# Minibinder variants against a methyltransferase DNA binding domain protein

The target is methylated-DNA-[protein]-cysteine S-methyltransferase DNA binding domain-containing protein.

Target sequence: MAKRRKSWREKLERKQEPKLVDDPKGRGKMLVPTPMLVNRLVHKIPQGKLVTVAQIREKLAEDFKADLTCPLTTGIFLRIVAEAAEEDLKDGRRNVAPYWRVVKSDGSLNEKFPGGVEAQAKHLEREGYTIIPAKGKKPPQVKDFEKYLLKL

Starting binder: QNEYEILLEILRQLLDFSDDDEDDEESKVLRALYRKMKRKPRSPTEDLYRYFYYFLGDDDGNFDEFEELLKKQ

Structure prediction before any mutation:
């Protein structure tokens, strides 16, 4: 008998404390964040601005006096934020985490977000961004994305 | 040795968001990896260790290949 699957909101809001560990690559103290910490930063991105995953990681490291933030957990938790935001949109809620405004360091879209790169592109196009289509192995990218980067 | 314990802590942190009844493929893979690694003092496989360690250097937080690698374990 299959058990009920947790909603993305439940995964996002599960109680957990962030942890500081020694970075296995020797770069100093590494923060392992929580989904809620990532969610809080995503909510700060206003329309007309973008941030990169690296900027989120840098801000969290700064806030927690760490040398860096774990890239792997940040990426996985960012997906949790995005999936919960799409649940919120389906429910007609306001003040949804604008996860589509988070791009990779080269302005590329994230295929792990709900609906893949196509759904993220539609969110961004609705907000006036131009999306350079995928070409070969390169994913779609926001044209001139650097102009829109917010300083967190 | 210390790196192994750090990787276990990262996995433990990820697993705090899952329970045993989770259907999602990522949670199943992570849970399986955690159980394998929890059985120290057995040596972890060199390739799994090196790939996990390598993905901690991807500034964009990409985890697609990490998941695929874990499914093959």
């Amino acid at each position: 008998m299959a058990k009920r699957r947790k909603s993305w909101r439940e995964k996002l809001e599960r109680k957990q404390e962030p942890k500081l560990v020694d970075d296995p690559k020797g770069r100093g103290k590494m923060l392992v964040p929580t989904p809620m910490l990532v969610n809080r930063l995503v909510h700060k991105i206003p329309q007309g601005k973008l941030v990169t995953v690296a900027q989120i990681r840098e801000k969290l490291a700064e806030d927690f006096k760490a040398d860096l933030t774990c890239p792997l957990t940040t990426g996985i938790f960012l997906r949790i934020v995005a999936e919960a935001a799409e649940e919120d949109l389906k429910d007609g809620r306001r003040n949804v985490a604008p996860y589509w405004r988070v791009v990779k360091s080269d302005g590329s879209l994230n295929e792990k977000f709900p609906g893949g790169v196509e759904a993220q592109a539609k969110h961004l196009e609705r907000e006036g961004y131009t999306i350079i289509p995928a070409k070969g192995k390169k994913p779609p990218q926001v044209k001139d994305f650097e102009k829109y980067l917010l300083k967190l | 040795q210390n790196e192994y314990e750090i990787l276990l802590e990262i996995l433990r942190q990820l697993l705090d968001f899952s329970d045993d009844d989770e259907d999602d493929e990522e949670s199943k893979v992570l849970r399986a990896l955690y159980r394998k690694m929890k059985r120290k003092p057995r040596s972890p496989t060199e390739d799994l260790y090196r790939y996990f360690y390598y993905f901690l250097g991807d500034d964009d937080g990409n985890f697609d290949e990490f998941e695929e690698l874990l499914k093959k374990q």

All structures and outcomes here come from comparing computed models, not from measurement.

1. In this model, Q13T with F55A appears to leave the binder better at binding the target. The starting design has no reliable placement, whereas the variant sets T13 of helix 1 against target V32 and F77, and A55 of helix 3 against target L72. Smaller side chains may let both helices approach, though neither replacement is tested alone. The variant becomes the incumbent, the design on which the next is built.

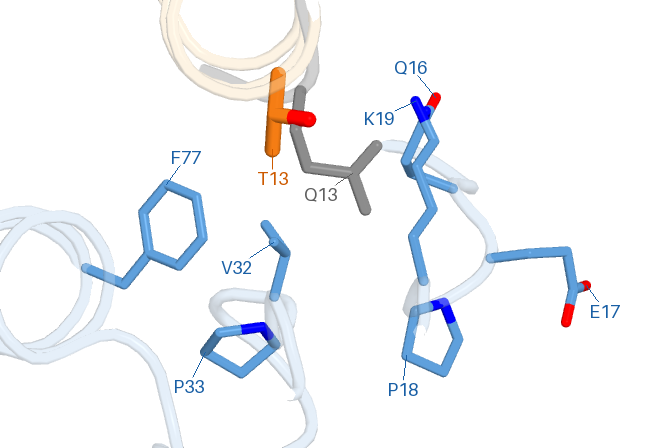
Q13T near target K19, V32 and F77, with the old side chain gray, the new one orange and target residues blue. Throughout, dashed lines are the polar contacts of just the one model drawn; the text goes by what most predictions agree on, which may be fewer bonds.

2. It would seem that D19E with D60E leaves predicted affinity lower. In the incumbent, these loop aspartates hydrogen bond to the target backbone, D19 at K6 and D60 at S105, whose side chain D60 also engages. The variant cannot be placed reliably and is dropped. Glutamate keeps the charge, so its extra length may be the problem at either site.

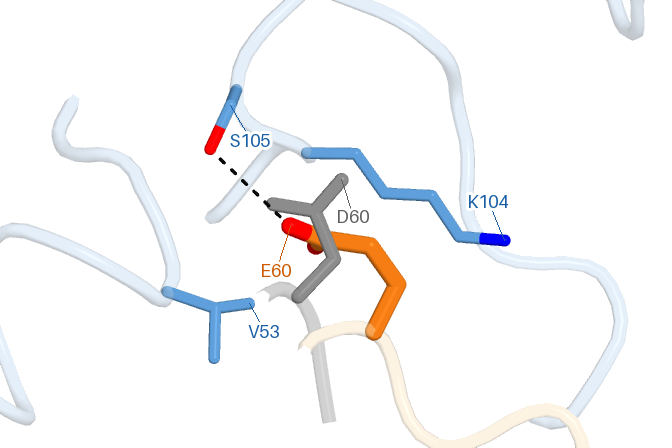
D60E beside target V53, K104 and S105.

3. Predicted binding after L14V with D21V: about unchanged. In helix 1, L14 touches target T73, I76 and F77, while valine reaches only I76. Loop residue 21 goes from grazing target K3 to lying against K3 and R4, and binder L7 picks up target P24. Gains and losses may cancel, and the incumbent stays.

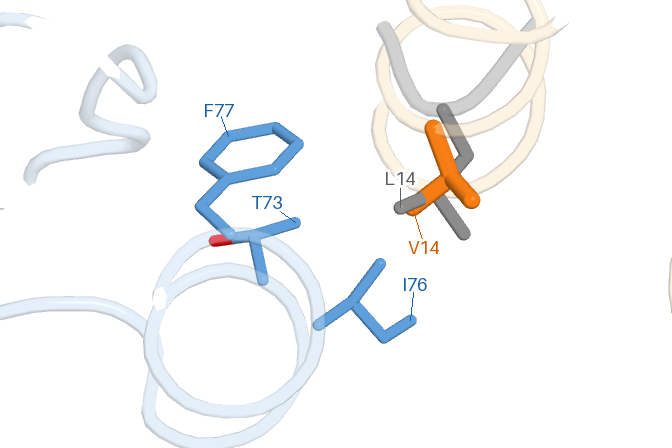
L14V with target T73, I76 and F77.

4. When F17K and L56F enter the incumbent, modelled binding declines sharply. F17 in helix 1 rests on target R14, Q16, P35 and F77, and L56 in helix 3 on target P24, but the variant finds no dependable fit. A charge on a partly nonpolar patch, or crowding by the new ring, could be responsible. Neither replacement is kept.

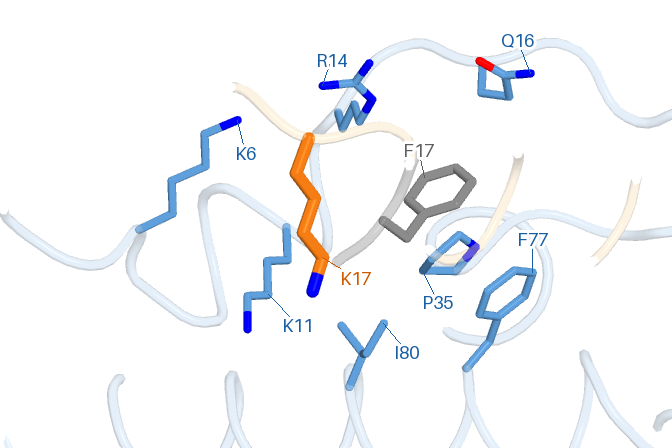
F17K laid onto the incumbent's pose, near target R14, Q16, P35 and F77.

5. F17A: a better predicted binder, and the new incumbent. Alanine keeps contact with target P35 and F77 but gives up R14 and Q16. Target Q16 now hydrogen bonds to the backbone of binder T13 instead of to binder D16. The ring appears dispensable, and a small nonpolar group may let helix 1 settle more comfortably.

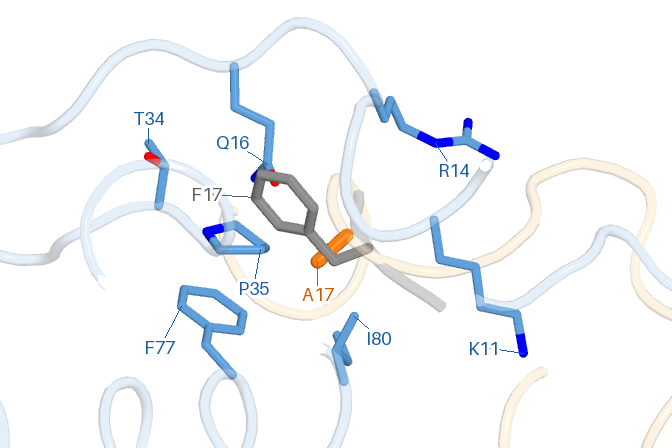
F17A among target R14, Q16, P35 and F77.

6. In this model, D64E appears to leave the binder worse at binding. D64 in helix 4 forms a salt bridge with target K112, despite the like charge of target E111 nearby. Glutamate touches K112 without bridging, a loss that seems to outweigh a new salt bridge from binder E22 to target K11. D64 stays.

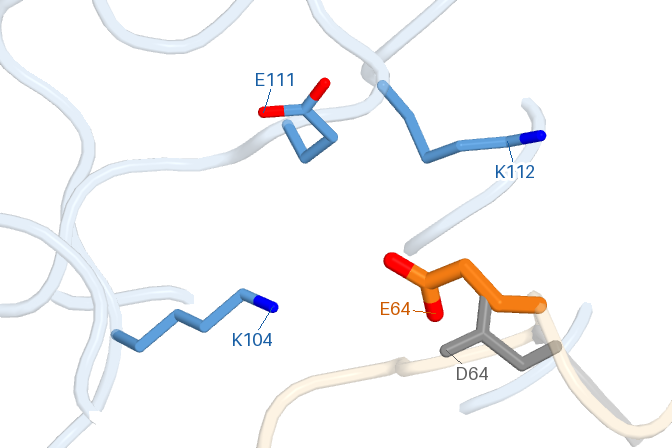
D64E near target K104, E111 and K112.

7. It would seem that T13L leaves computed affinity far lower. T13 hydrogen bonds to target K19 and, through its backbone, Q16, while nestling against V32 and F77. With leucine, no convincing complex forms, so T13 is retained. Since the starting design with glutamine also lacks one, this site may need threonine's compact shape as well as its hydroxyl.

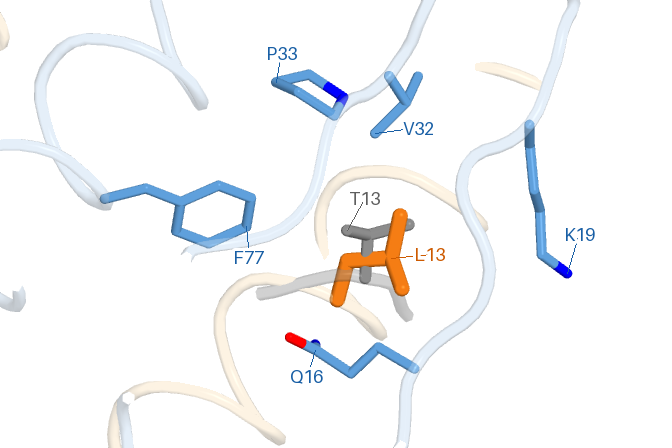
T13L with target Q16, K19, V32 and F77.

8. Predicted binding after E22M with G61L: greatly reduced. In the incumbent's loops, E22 lies against target R5, and G61 just brushes target V53, P71 and G75. The variant has no settled position and is discarded. Leucine may not fit the space or backbone shape that glycine allows, though losing an acid near R5 could also matter.

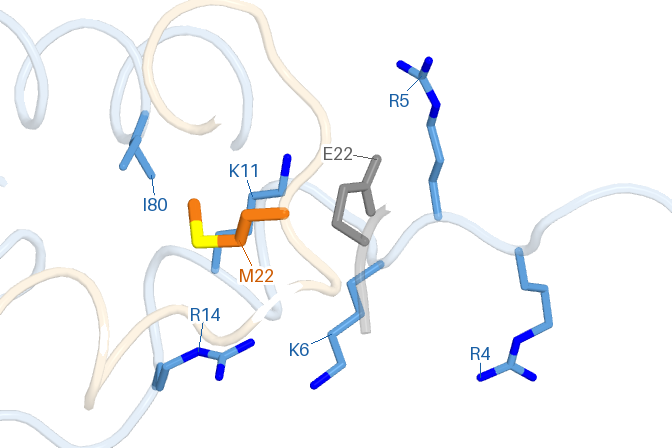
E22M laid onto the incumbent's pose, near target R5, K6 and K11.

9. When D23L is introduced, predicted binding improves, and the variant becomes the incumbent. This loop residue trades contact with target K3 for a hydrogen bond from its own backbone to target R5. Leucine's side chain cannot make that bond, so the benefit may come from a shift in how the loop lies.

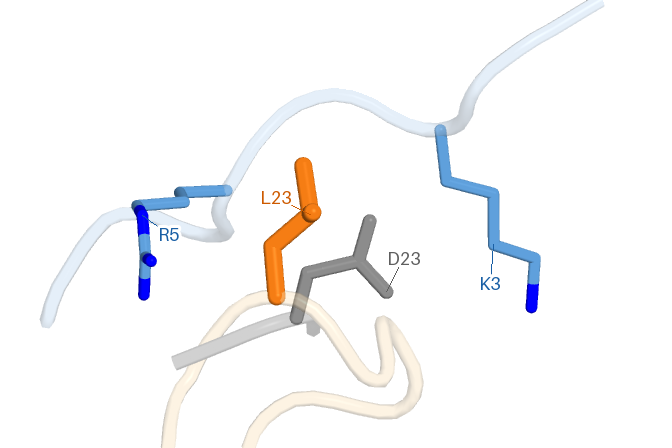
D23L beside target K3 and R5.

10. D19Q with L56V: a worse predicted binder. Residue 19 moves its hydrogen bond from the backbone of target K6 to that of E10. V56 adds target M30 and P71 to its P24 contact but loses its backbone bond to target R27. Despite gains elsewhere, binder D20 loses its salt bridge to target K6, and binder N62 its hydrogen bond to target K104. These polar links may matter more than the added packing, and the incumbent stands.

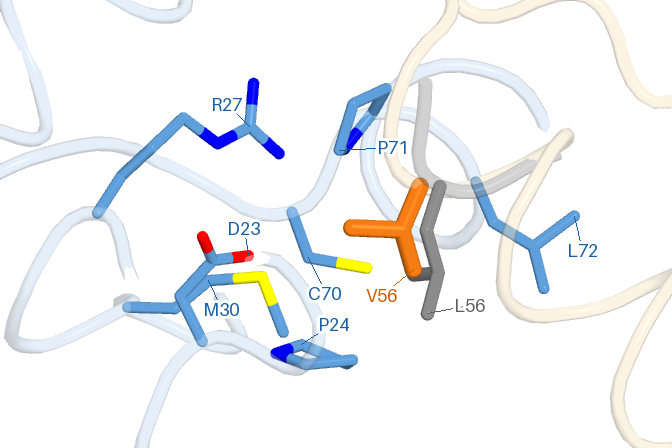
L56V among target P24, R27, M30 and P71.

11. In this model, E22P appears to leave the binder no better or worse at binding. Neither side chain holds a lasting target contact in this version of the loop, which may explain the tolerance. The salt bridge to target K6 passes from binder D20 to D19, which loses its hydrogen bond to the K6 backbone. Proline is not carried forward.

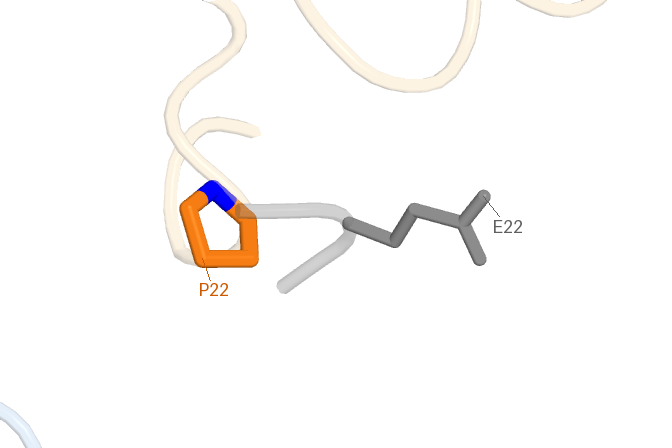
E22P, with no target residue close enough to draw.

12. It would seem that D19E with G61N leaves expected affinity much lower. The incumbent's D19 bonds to the backbone of target K6, and its G61 skims target V53, P71 and G75. The variant does not dock convincingly and is set aside. Either larger side chain could disturb its loop, and the pairing cannot separate their effects.

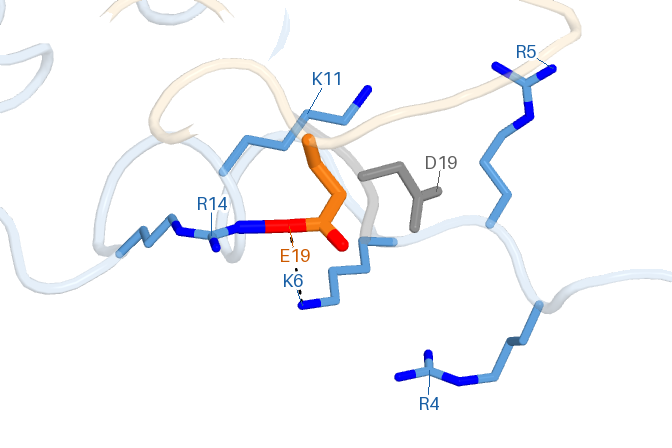
D19E near target R5, K6, K11 and R14.

13. Modelled binding after I6L with D60F: greatly reduced. I6 in helix 1 contacts target V21, D22 and P24, while D60 sits against target K104 and hydrogen bonds to S105. The variant's placement is uncertain, and it is dropped. Phenylalanine cannot supply aspartate's hydrogen bonds, a plausible cause, although I6L may contribute.

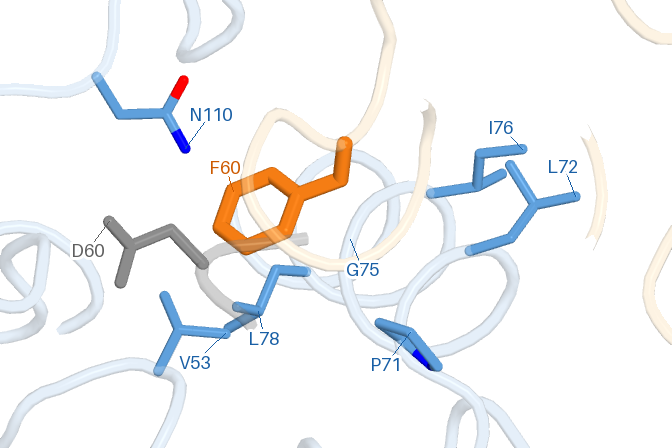
D60F laid onto the incumbent's pose, near target V53, P71, L72 and I76.

14. When F63L enters the incumbent, predicted binding falls steeply. From its loop, F63 covers target G75, I76, R79 and K112, whereas the leucine variant yields no trustworthy arrangement. Nonpolar character alone seems insufficient, perhaps because only a broad, flat ring spans this surface. F63 stays.

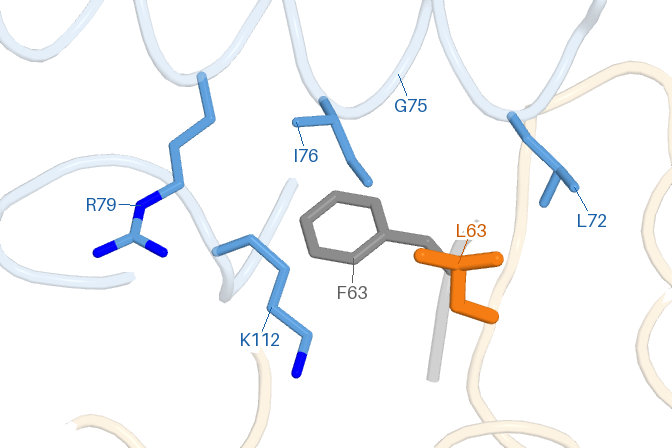
F63L with target G75, I76, R79 and K112.

15. I6V with D21G: a better predicted binder, and both replacements are kept. V6 still meets target V21 and P24 but no longer D22, and G21 gives up the contact with target K3. The contacts do not explain the gain, and neither replacement can be credited alone.

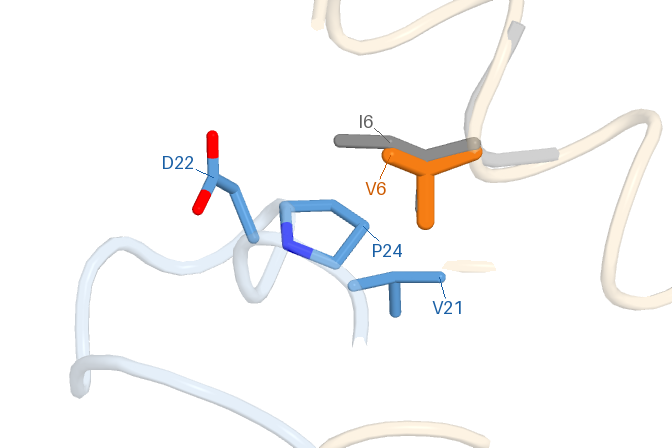
I6V beside target V21, D22 and P24.

16. In this model, Y53L appears to leave the binder worse at binding. Y53 in helix 3 lies against target P24 and K25 and hydrogen bonds to the P24 backbone. Leucine keeps only the packing against P24, suggesting that tyrosine's reach and hydroxyl are useful here. Y53 is retained.

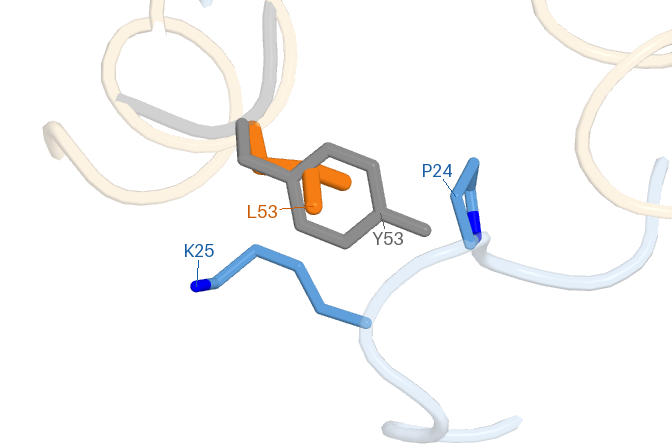
Y53L next to target P24 and K25.

The best design overall is variant 15, which carries I6V, T13 in place of Q13, F17A, D21G, D23L and F55A. It is predicted to bind far better than the start, with a confidently modelled interface.

Final binder: QNEYEVLLEILRTLLDASDDGELDEESKVLRALYRKMKRKPRSPTEDLYRYFYYALGDDDGNFDEFEELLKKQ

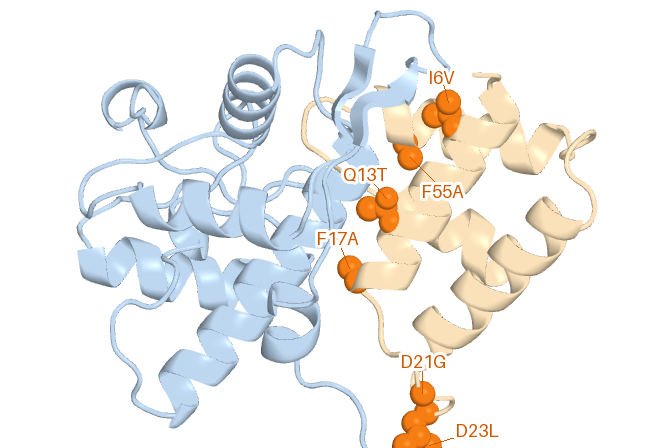
The final complex, with the target pale blue, the binder pale orange and side chains that differ from the start as orange spheres.

The predictions favor compact side chains along binder helix 1: V6 on target V21 and P24, T13 by target K19, V32 and F77, and A17 on target P35 and F77. Binder L14, F52, A55 and F66 cover the largely nonpolar target surface around L72, I76 and F77, and binder L56 meets target P24. Aromatic rings are preferred to leucine at binder Y53, which reaches the backbone of target P24, and especially at binder F63, against target G75, I76, R79 and K112.

Around this core, the models favor acids facing the target's basic and polar groups. Binder D19 and D60 hydrogen bond to target K6 and S105, and binder D64 bridges to target K112. Binder D20, D24, E26, D59 and E67 add further salt bridges, although their importance is untested. The clearest things to avoid are leucine at binder positions 13, 53 and 63, and glutamate at 64. Replacing binder D19, L56, D60 or G61, or putting lysine at 17, also looks unfavorable, but that evidence comes only from paired replacements.